Biochemist: The target is an RNA polymerase sigma-70 region 2 domain-containing protein from Sphingobacteriia, possibly just one domain of it: MKEFEKYTDGEVIQKVVKGETKLFEIIIRRYNPFLYKIGRSYNYKHEDTQDLMQDTFIDVFIGLPKFENRSTLKTWIIKIMLNNCYKMQQKWSAKV

The starting binder is a nanobody, numbered sequentially along its chain: QVQLQESGGGLVQAGGSLRLSCAASGSGFYLLYAGWYRQAPGKEREQVAGISLIGRTDYADSVKGRFTISRDNDTVYLQMNSLKPEDTAVYYCAASVLRVGGRRGEYDYWGQGTQVTVSS

Modelled complex:
């Protein structure tokens, strides 16, 4: 069992919102592989996928105090990533 | 607030190596982007290397293949190999942070700088 697997998503959220913000790295490590797969499924290059992942984790971090547990954290993060992928696709289409 | 403290600078002969460290201290933040900048006398400050929260790195062309940026939580490192006299400068750690409930990328922080001198 890896060190970062000690905490549930709920425990990490509580601690980050209370100021233990370094624990947010646990969320990044947990969800990096899923977000990367999503970006690549849109045929974005590695670098663009990384930019989308970064934007997604920024949105997640800023939004954690407002996360209401109406869904799992995983579902919420993936929804944000999908939305960011869609927005970039629209941006590129309009530019072309 | 967030404070950045550089260490590891000094005098080294050409061809040598140095490792710079930057410790970010404070509470209630997450390190979004960090980097190293340098300024030689009479020149503009220039970016040397940068690293994002997911680990994507960028380098100035003048240092590619010689310098390596890395991070471990709130500590950022710059490994400088094959140093040249042209690398002589004051090196600054810089960072952007996230705060819980804050806005994206609104805060920029700078260290005090550390002198790197490369003699021929």
């Amino acid at each position: 069992m890896k060190e970062f697997e000690k905490y549930t998503d709920g425990e990490v959220i509580q601690k980050v919102v209370k100021g233990e913000t370094k624990l947010f790295e646990i969320i990044i490590r947990r969800y990096n592989p899923f977000l990367y797969k999503i970006g690549r499924s849109y045929n974005y290059k590695h670098e663009d996928t990384q930019d989308l992942m970064q934007d997604t984790f920024i949105d997640v971090f800023i939004g954690l105090p407002k996360f209401e547990n109406r869904s799992t954290l995983k579902t919420w993060i993936i929804k944000i990533m999908l939305n960011n992928c869609y927005k970039m696709q629209q941006k590129w289409s309009a530019k072309v | 607030q967030v404070q950045l403290q550089e260490s590891g600078g000094g005098l080294v002969q050409a061809g040598g190596s140095l490792r710079l460290s930057c410790a970010a201290s404070g509470s209630g933040f997450y390190l979004l982007y960090a980097g190293w900048y340098r300024q030689a006398p009479g020149k503009e400050r220039e970016q040397v290397a940068g690293i994002s929260l997911i680990g994507r790195t960028d380098y100035a062309d003048s240092v590619k293949g010689r310098f390596t940026i890395s991070r471990d939580n709130d500590t950022v490192y710059l490994q400088m190999n094959s140093l040249k006299p042209e690398d002589t400068a004051v090196y600054y750690c810089a960072a952007s942070v996230l705060r819980v409930g804050g806005r994206r990328g609104e805060y920029d922080y700078w260290g005090q700088g550390t002198q790197v001198t490369v003699s021929s």

Where does it sit?

Structural biologist: On a mostly helical surface, where the target's Val17, Phe24, Ile28, Phe57, Ile58 and Phe61 offer hydrophobic contacts, and its Asp51, Asp55 and Asp59 offer negative charge. Every structure and outcome here is a model's prediction, not a measurement. Each step makes substitutions in the reference, the best binder so far, and is compared with it.

Biochemist: Begin with G28S, V100P and E106V. Gly28 grazes target Gly19 and Thr21, Val100 rests on target Val17, Phe61 and Pro65, and Glu106 has no steady contact.

Structural biologist: The prediction is about level, so the reference stays. Pro100 keeps target Phe61 and Pro65 and trades Val17 for Thr21, plausibly an even exchange of nonpolar contact. Ser28 and Val106 add no contacts.

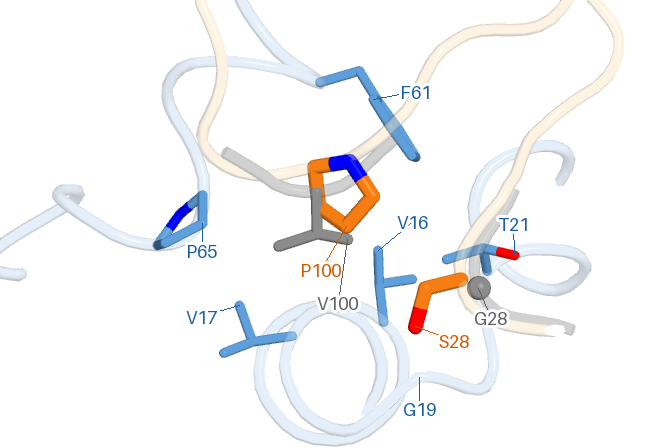
V100P and G28S near target Val17, Thr21, Phe61 and Pro65, with old side chains gray, new ones orange and target residues blue. Only one of the repeated predictions is pictured each time, with dashes for its possible hydrogen bonds; the text counts only contacts that most of the models share.

Biochemist: What about Y30I, S52P and G102K? Tyr30 in CDR1 lies against target Thr21, Lys22, Phe24, Glu25, Ile28 and Phe61. Ser52 hydrogen-bonds to target Gln54, and Gly102 brushes target Ile62.

Structural biologist: This ranks lower, and the model cannot place it reliably. Isoleucine may not cover what the ring did, and proline removes a hydroxyl while constraining CDR2.

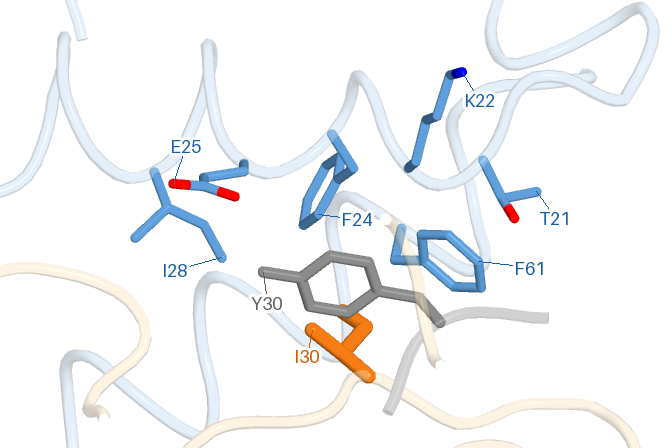
Y30I beside target Phe24, Glu25, Ile28 and Phe61.

Biochemist: And G28A, L53F and R103L? Gly28 skims target Gly19 and Thr21, Leu53 contacts target Ile28 and Gln54, and Arg103 just reaches target Ile62.

Structural biologist: That comes out far behind, with no dependable pose. The old contacts don't explain the drop, and no single substitution can be blamed.

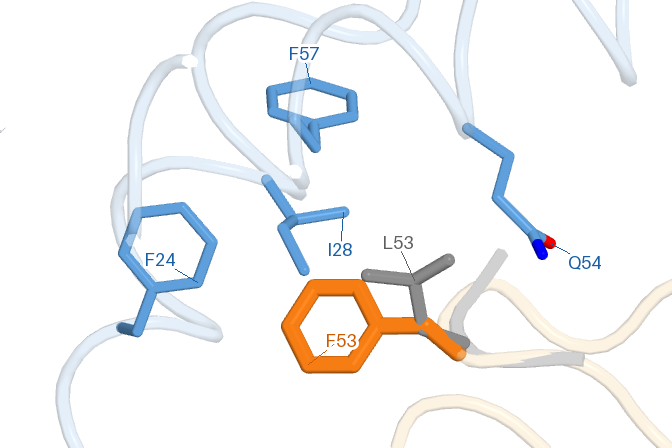
L53F, laid onto the reference pose, near target Phe24, Ile28, Gln54 and Phe57.

Biochemist: Take G28R, Y30K and R56I. Besides lightly touching Gly28 and well-packed Tyr30, this changes Arg56, which contacts target Glu47 and forms a salt bridge with Asp51.

Structural biologist: It ranks lower, and its placement is uncertain. Lysine probably suits the hydrophobic patch less than a ring does, and isoleucine cannot pair with an aspartate.

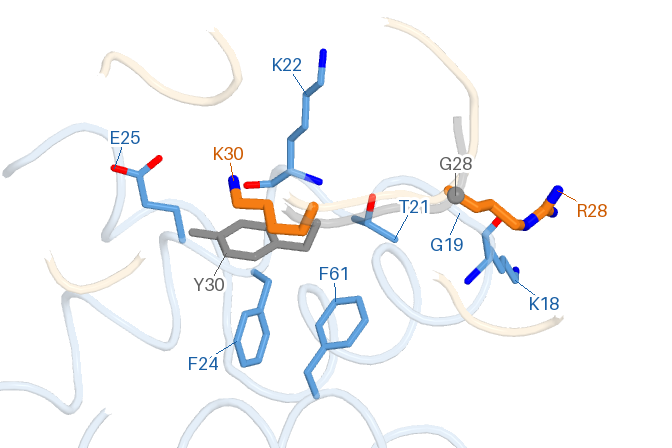
Y30K and G28R, overlaid on the reference pose, by target Gly19, Thr21, Phe24 and Phe61.

Biochemist: How do I54A, L98N and V100A fare? Ile54 meets target Gln50, Gln54 and Phe57. In CDR3, Leu98 covers target Ile58 and Phe61, and Val100 also touches Phe61.

Structural biologist: They fall behind in the prediction, without a settled pose. All three remove hydrophobic surface, which likely leaves too little to bury against the target.

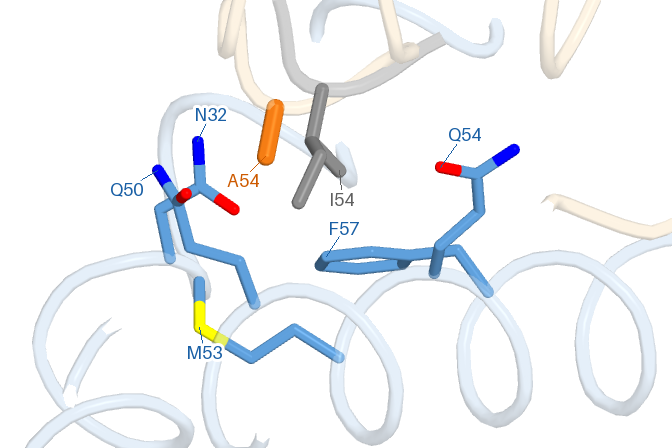
I54A beside target Gln50, Met53, Gln54 and Phe57.

Biochemist: Now F29G, L53I and V100A. Phe29's backbone hydrogen-bonds to target Thr21, Leu53 leans on target Ile28 and Gln54, and Val100 on target Val17, Phe61 and Pro65.

Structural biologist: The variant ranks far lower and has no trustworthy pose. Glycine could still make that backbone bond but may loosen CDR1, while alanine offers less packing.

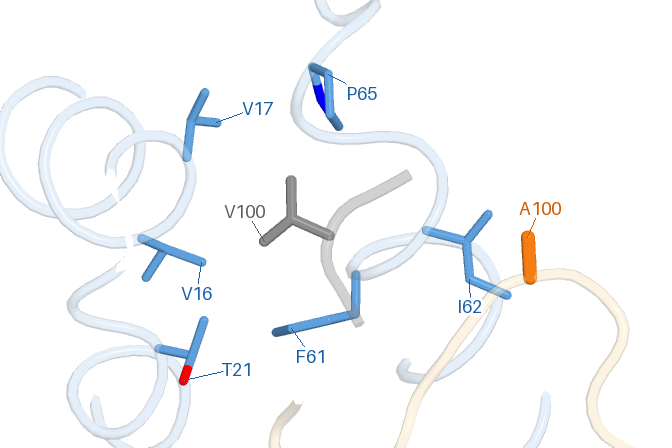
V100A, placed on the reference pose, near target Val17, Phe61 and Pro65.

Biochemist: What of Y30R, L32S and R104N? Tyr30 sits on the patch around target Phe24, and Leu32 on target Ile58. Arg104 touches Ile58 too and forms salt bridges with target Asp55 and Asp59.

Structural biologist: Far behind, and the model finds no clear placement. Two hydrophobic contacts turn polar and the partner for two aspartates loses its charge; any of these could be costly.

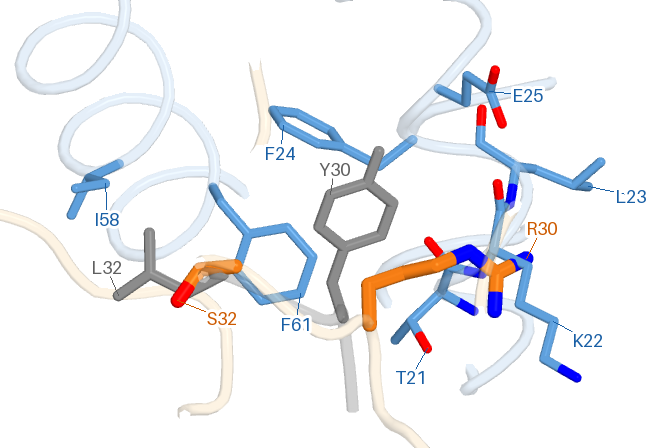
Y30R and L32S, superimposed on the reference pose, near target Phe24, Glu25, Ile58 and Phe61.

Biochemist: Consider L53F, R99Y and V100L. Leu53 touches target Ile28 and Gln54, Arg99 grazes target Phe61, and Val100 meets target Val17, Phe61 and Pro65.

Structural biologist: This comes out ahead and becomes the reference. Phe53 adds target Phe57 and Ile58, and Leu100 adds target Val16 and Thr21, while Tyr99 still only grazes Phe61. Elsewhere, Leu98 gains target Ile62, and Arg56 loses its packing on target Glu47. The larger side chains probably fill the hydrophobic surface better, though the credit is shared. L53F's earlier setback evidently depended on its companions or surroundings.

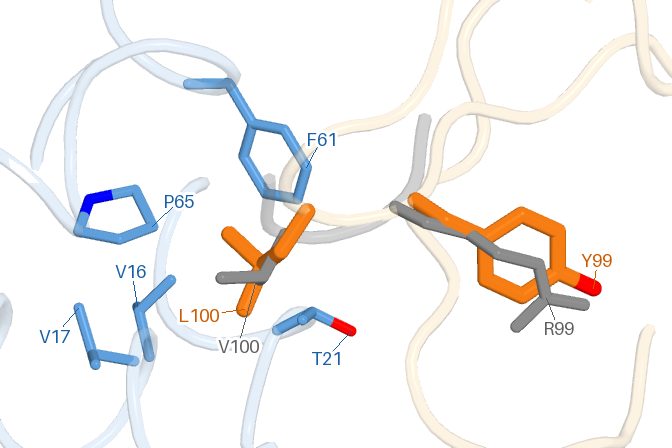
V100L and R99Y near target Val16, Val17, Thr21, Phe61 and Pro65.

Biochemist: From there, L98I, L100I and G101L? The two leucines span target Val16, Val17, Thr21, Ile58, Phe61, Ile62 and Pro65, and Gly101 brushes Ile62.

Structural biologist: They rank far lower, with no reliable pose. Isoleucine branches nearer the backbone than leucine, so it may fit differently, and a side chain at 101 could crowd the loop.

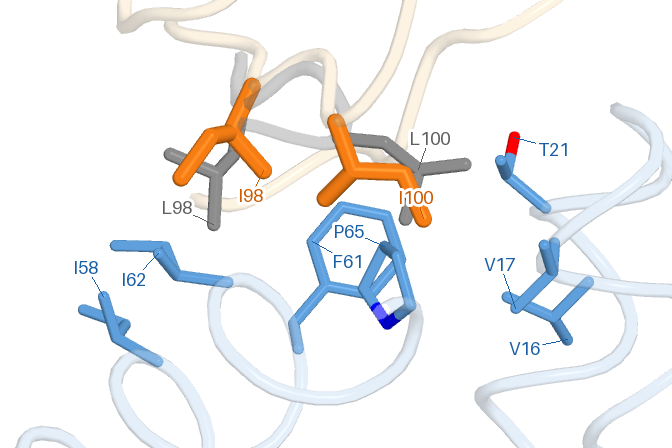
L100I and L98I by target Val17, Ile58, Phe61 and Ile62.

Biochemist: And G28Y, F29Y and R104I? Gly28 and Phe29's backbone lie by target Thr21. Arg104 pairs with target Asp55 and Asp59, and now also hydrogen-bonds to Asp55's backbone.

Structural biologist: The prediction puts this far behind and leaves the pose unresolved. Losing those salt bridges is a plausible cause, though added bulk in CDR1 may contribute.

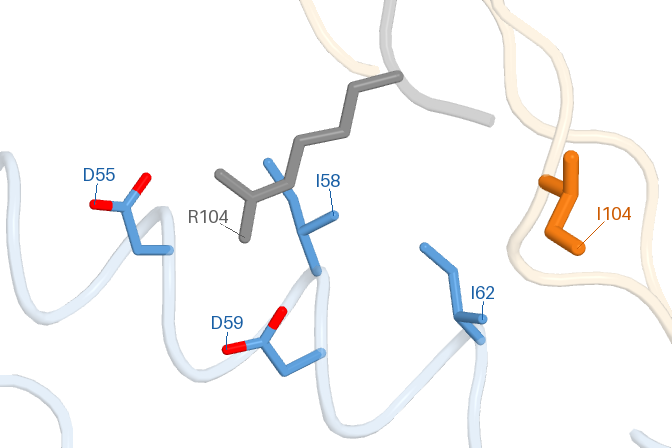
R104I, laid onto the reference pose, facing target Asp55, Ile58 and Asp59.

Biochemist: Suppose R56I, L100V and G101L. Arg56 touches target Gln50 and pairs with Asp51, Leu100 covers the patch around target Val16 and Val17, and Gly101 skims target Ile62.

Structural biologist: That ranks far lower, with no firm placement. Valine worked as a starting residue but has less reach, and I suspect the lost salt bridge or the replaced glycine adds to the cost.

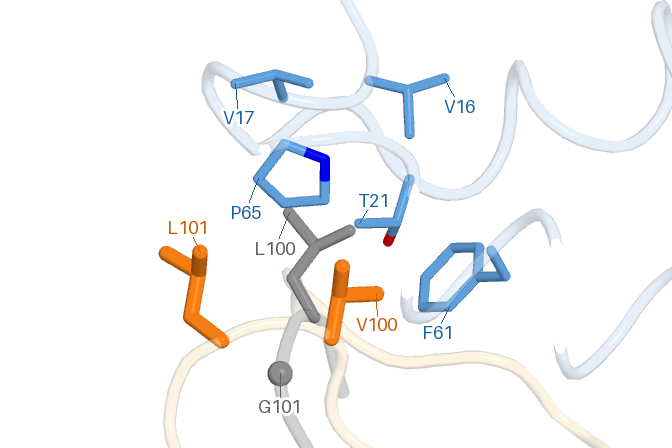
L100V and G101L, overlaid on the reference pose, near target Val16, Val17, Phe61 and Pro65.

Biochemist: How about Y30R, S52N and L98R? Tyr30 now contacts target Phe24, Ile28 and Phe61 and hydrogen-bonds to Glu25. Ser52 bonds to target Gln54, and Leu98 covers target Ile58, Phe61 and Ile62.

Structural biologist: It comes out far behind, its pose uncertain. Although the target has acidic residues nearby, both arginines replace hydrophobic contacts, where burying a charge is probably unfavorable.

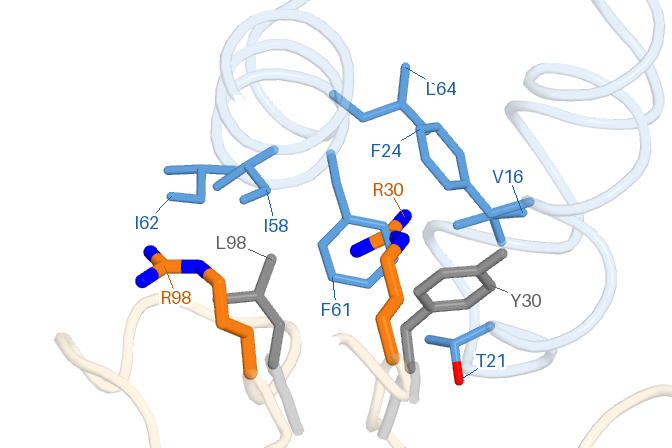
Y30R and L98R, placed on the reference pose, by target Phe24, Ile58, Phe61 and Ile62.

Biochemist: Take Y30F, S52D and I54L. Tyr30 and Ser52 have those same contacts, and Ile54 rests on target Gln50 and Gln54.

Structural biologist: This ranks higher, and all three are carried forward. Phe30 keeps target Phe24, Ile28 and Phe61 without the Glu25 bond, and Asp52 only grazes target Gln54. Leu54 exchanges target Gln50 for Phe57, and Gly101 gains a backbone-to-backbone hydrogen bond with target Ile62. Two side-chain hydrogen bonds thus appear dispensable, perhaps outweighed by hydrophobic fit, but no substitution is isolated.

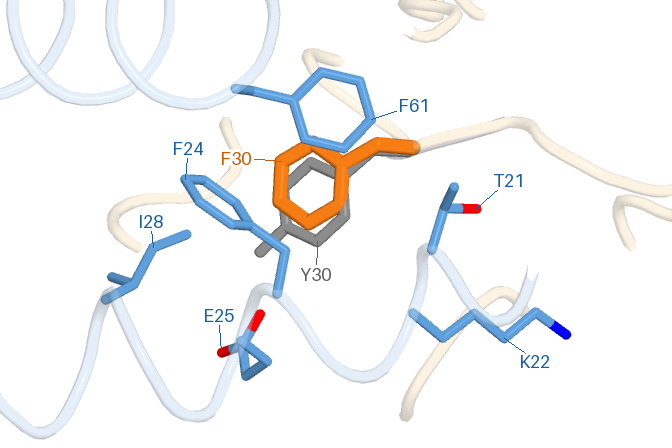
Y30F against target Phe24, Glu25, Ile28 and Phe61.

Biochemist: What follows from F53Y, R56H and L98I? Phe53 contacts target Ile28, Gln54, Phe57 and Ile58. Arg56 pairs with target Asp51 and bonds to Gln54, and Leu98 covers target Ile58, Phe61 and Ile62.

Structural biologist: A far lower rank, with no dependable pose. Tyrosine may push a hydroxyl into nonpolar surroundings, and histidine, shorter and mostly neutral, is likely a poor partner for Asp51.

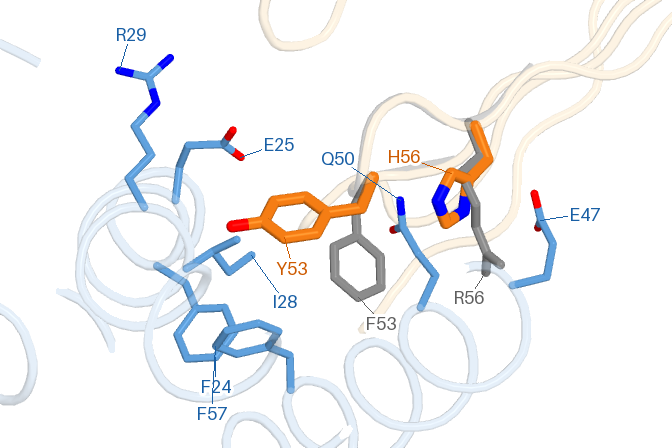
F53Y and R56H, superimposed on the reference pose, near target Ile28, Glu47, Gln50 and Phe57.

Biochemist: And D52T, F53Q and G102W? Asp52 and Gly102 lightly touch target Gln54 and Ile62 respectively, while Phe53 lies against target Ile28, Phe57 and their neighbors.

Structural biologist: These land far behind, and the model settles on no placement. Glutamine gives up the ring's nonpolar face, and tryptophan may be too bulky for that part of CDR3.

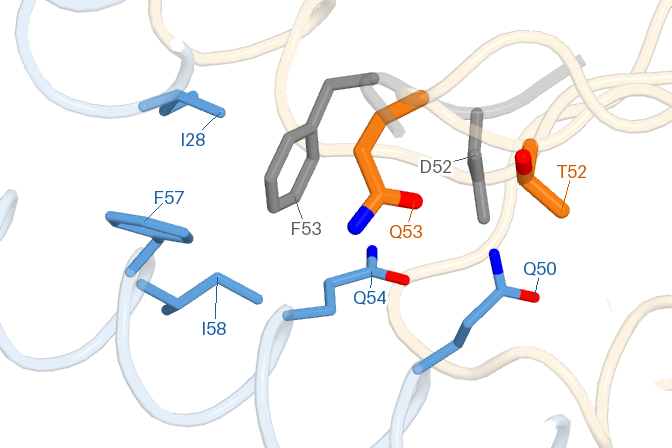
F53Q and D52T by target Ile28, Gln54, Phe57 and Ile58.

Biochemist: Then F53K, G101I and R103K? Phe53 occupies the same patch, Gly101 has its backbone bond to target Ile62, and Arg103 brushes that residue.

Structural biologist: The variant ranks far lower, without a credible pose. Lysine at 53 would bring charge to a hydrophobic spot, and isoleucine may deny 101 a backbone shape that glycine allows.

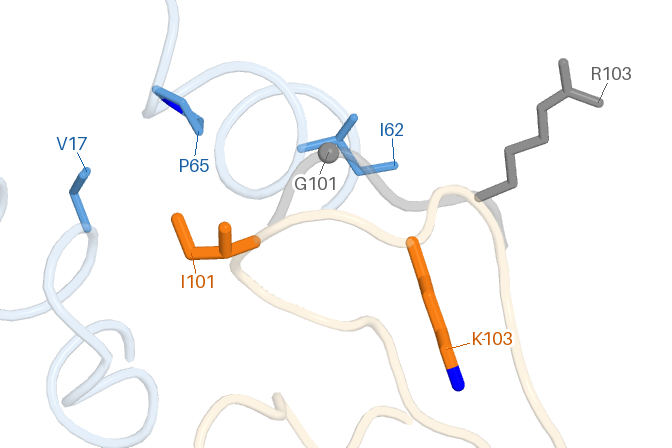
G101I and R103K, laid onto the reference pose, near target Val17, Ile62 and Pro65.

Biochemist: What about F30Y, F53I and L54I? Phe30 meets target Phe24, Ile28 and Phe61, Phe53 also meets Ile28, and both Phe53 and Leu54 touch target Gln54 and Phe57.

Structural biologist: It falls far behind, with no reliable placement. Tyr30 and Ile54 both appeared in earlier references, which points suspicion at Ile53, although the reversions may also cost something. Hydrophobicity alone seems insufficient without the matching shape.

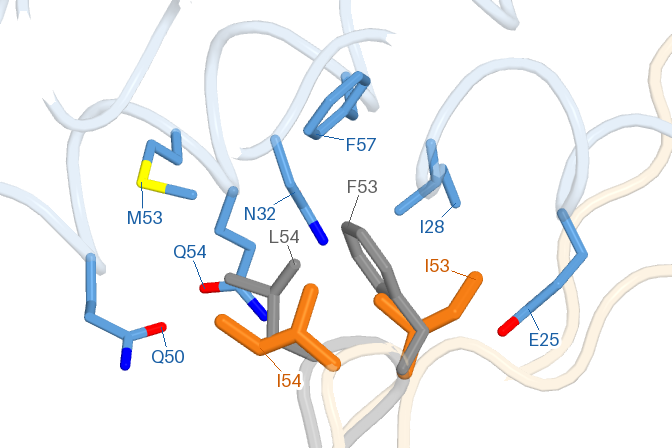
L54I and F53I, overlaid on the reference pose, near target Ile28, Gln50, Gln54 and Phe57.

Biochemist: Consider L32I, D58N and Y107P. Leu32 rests on target Ile58, while the binder's Asp58 and Tyr107 have no steady target contact.

Structural biologist: They come out ahead in the prediction, giving a new reference. Ile32 only grazes target Gln54 and Ile58, and Asn58 and Pro107 make no steady contact. Leu54 picks up target Gln50, and Gly101 loses its backbone bond. These contacts don't explain the gain; loop shape or less negative charge near an acidic surface might.

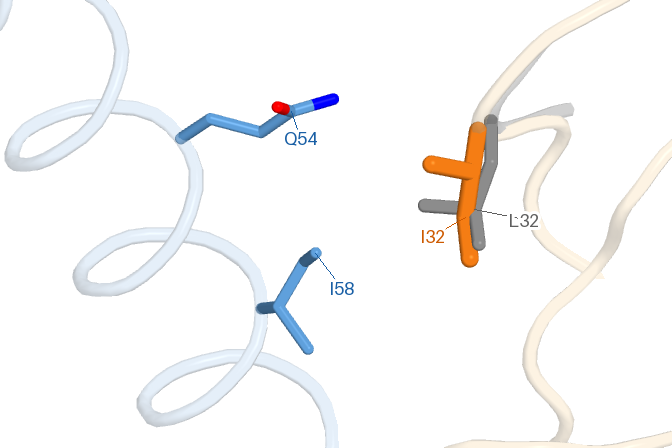
L32I beside target Gln54 and Ile58.

Biochemist: And I32T, R56S and R103S? Ile32 skims target Gln54 and Ile58, and Arg103 target Ile62. Arg56 touches target Gln50, pairs with Asp51 and bonds to Gln54.

Structural biologist: This ranks lower, so the reference stands. Thr32 and Ser56 have no steady contact, and Ser103 still brushes target Ile62. Asp52 gains a hydrogen bond to target Gln54, and Leu54 shifts from target Gln50 to Met53, but that apparently fails to offset losses that include Arg56's salt bridge.

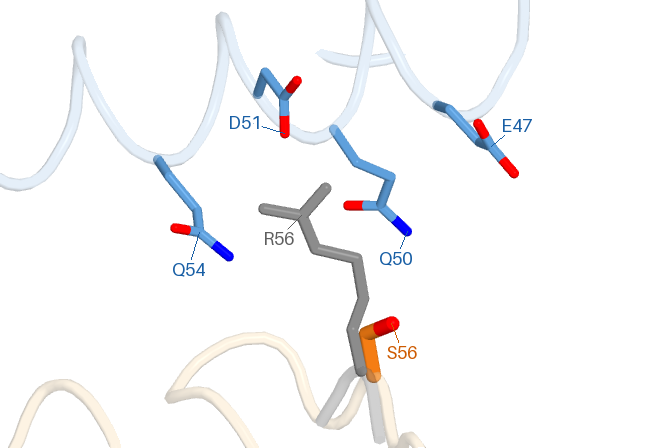
R56S near target Glu47, Gln50, Asp51 and Gln54.

Biochemist: Which design is best overall?

Structural biologist: The one carrying Y30F, L32I, S52D, L53F, I54L, D58N, R99Y, V100L and Y107P. It ranks far higher than the start, with a confidently predicted interface: QVQLQESGGGLVQAGGSLRLSCAASGSGFFLIYAGWYRQAPGKEREQVAGIDFLGRTNYADSVKGRFTISRDNDTVYLQMNSLKPEDTAVYYCAASVLYLGGRRGEPDYWGQGTQVTVSS

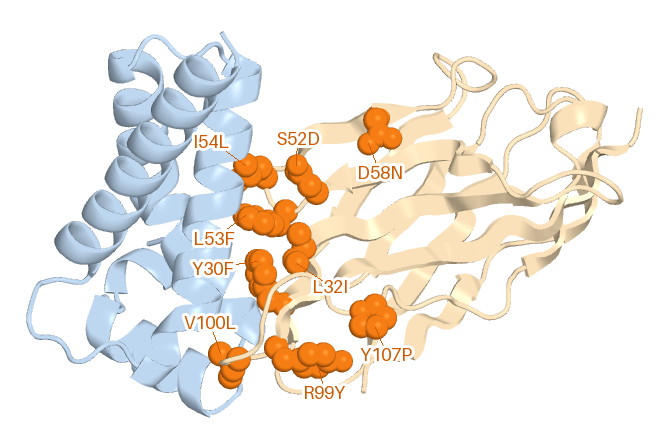
The final complex, with the target pale blue, the binder pale orange and side chains that differ from the start as orange spheres.

Biochemist: So what does this target want from a binder?

Structural biologist: The predictions favor a closely fitted hydrophobic center. That means an aromatic ring at binder position 30 against target Phe24, Ile28 and Phe61, and phenylalanine at 53 against target Ile28, Phe57 and Ile58. Leucines complete it: 54 by target Phe57, 98 on target Ile58, Phe61 and Ile62, and 100 on target Val16, Val17 and Phe61.

Around that center, they favor complementary charges, with Arg56 facing target Asp51 and Arg104 facing target Asp55 and Asp59. In the final model, framework Arg71 and Asp74 also pair with target Glu25 and Lys22, and Phe29's backbone bonds to target Thr21.

They disfavor charged or small side chains in the hydrophobic center, isoleucine at 53 or 98, replacing Arg56 or Arg104, and bulk at Gly101 or Gly102. Because substitutions always came in threes, these are patterns across combinations, and any effect on affinity is only predicted.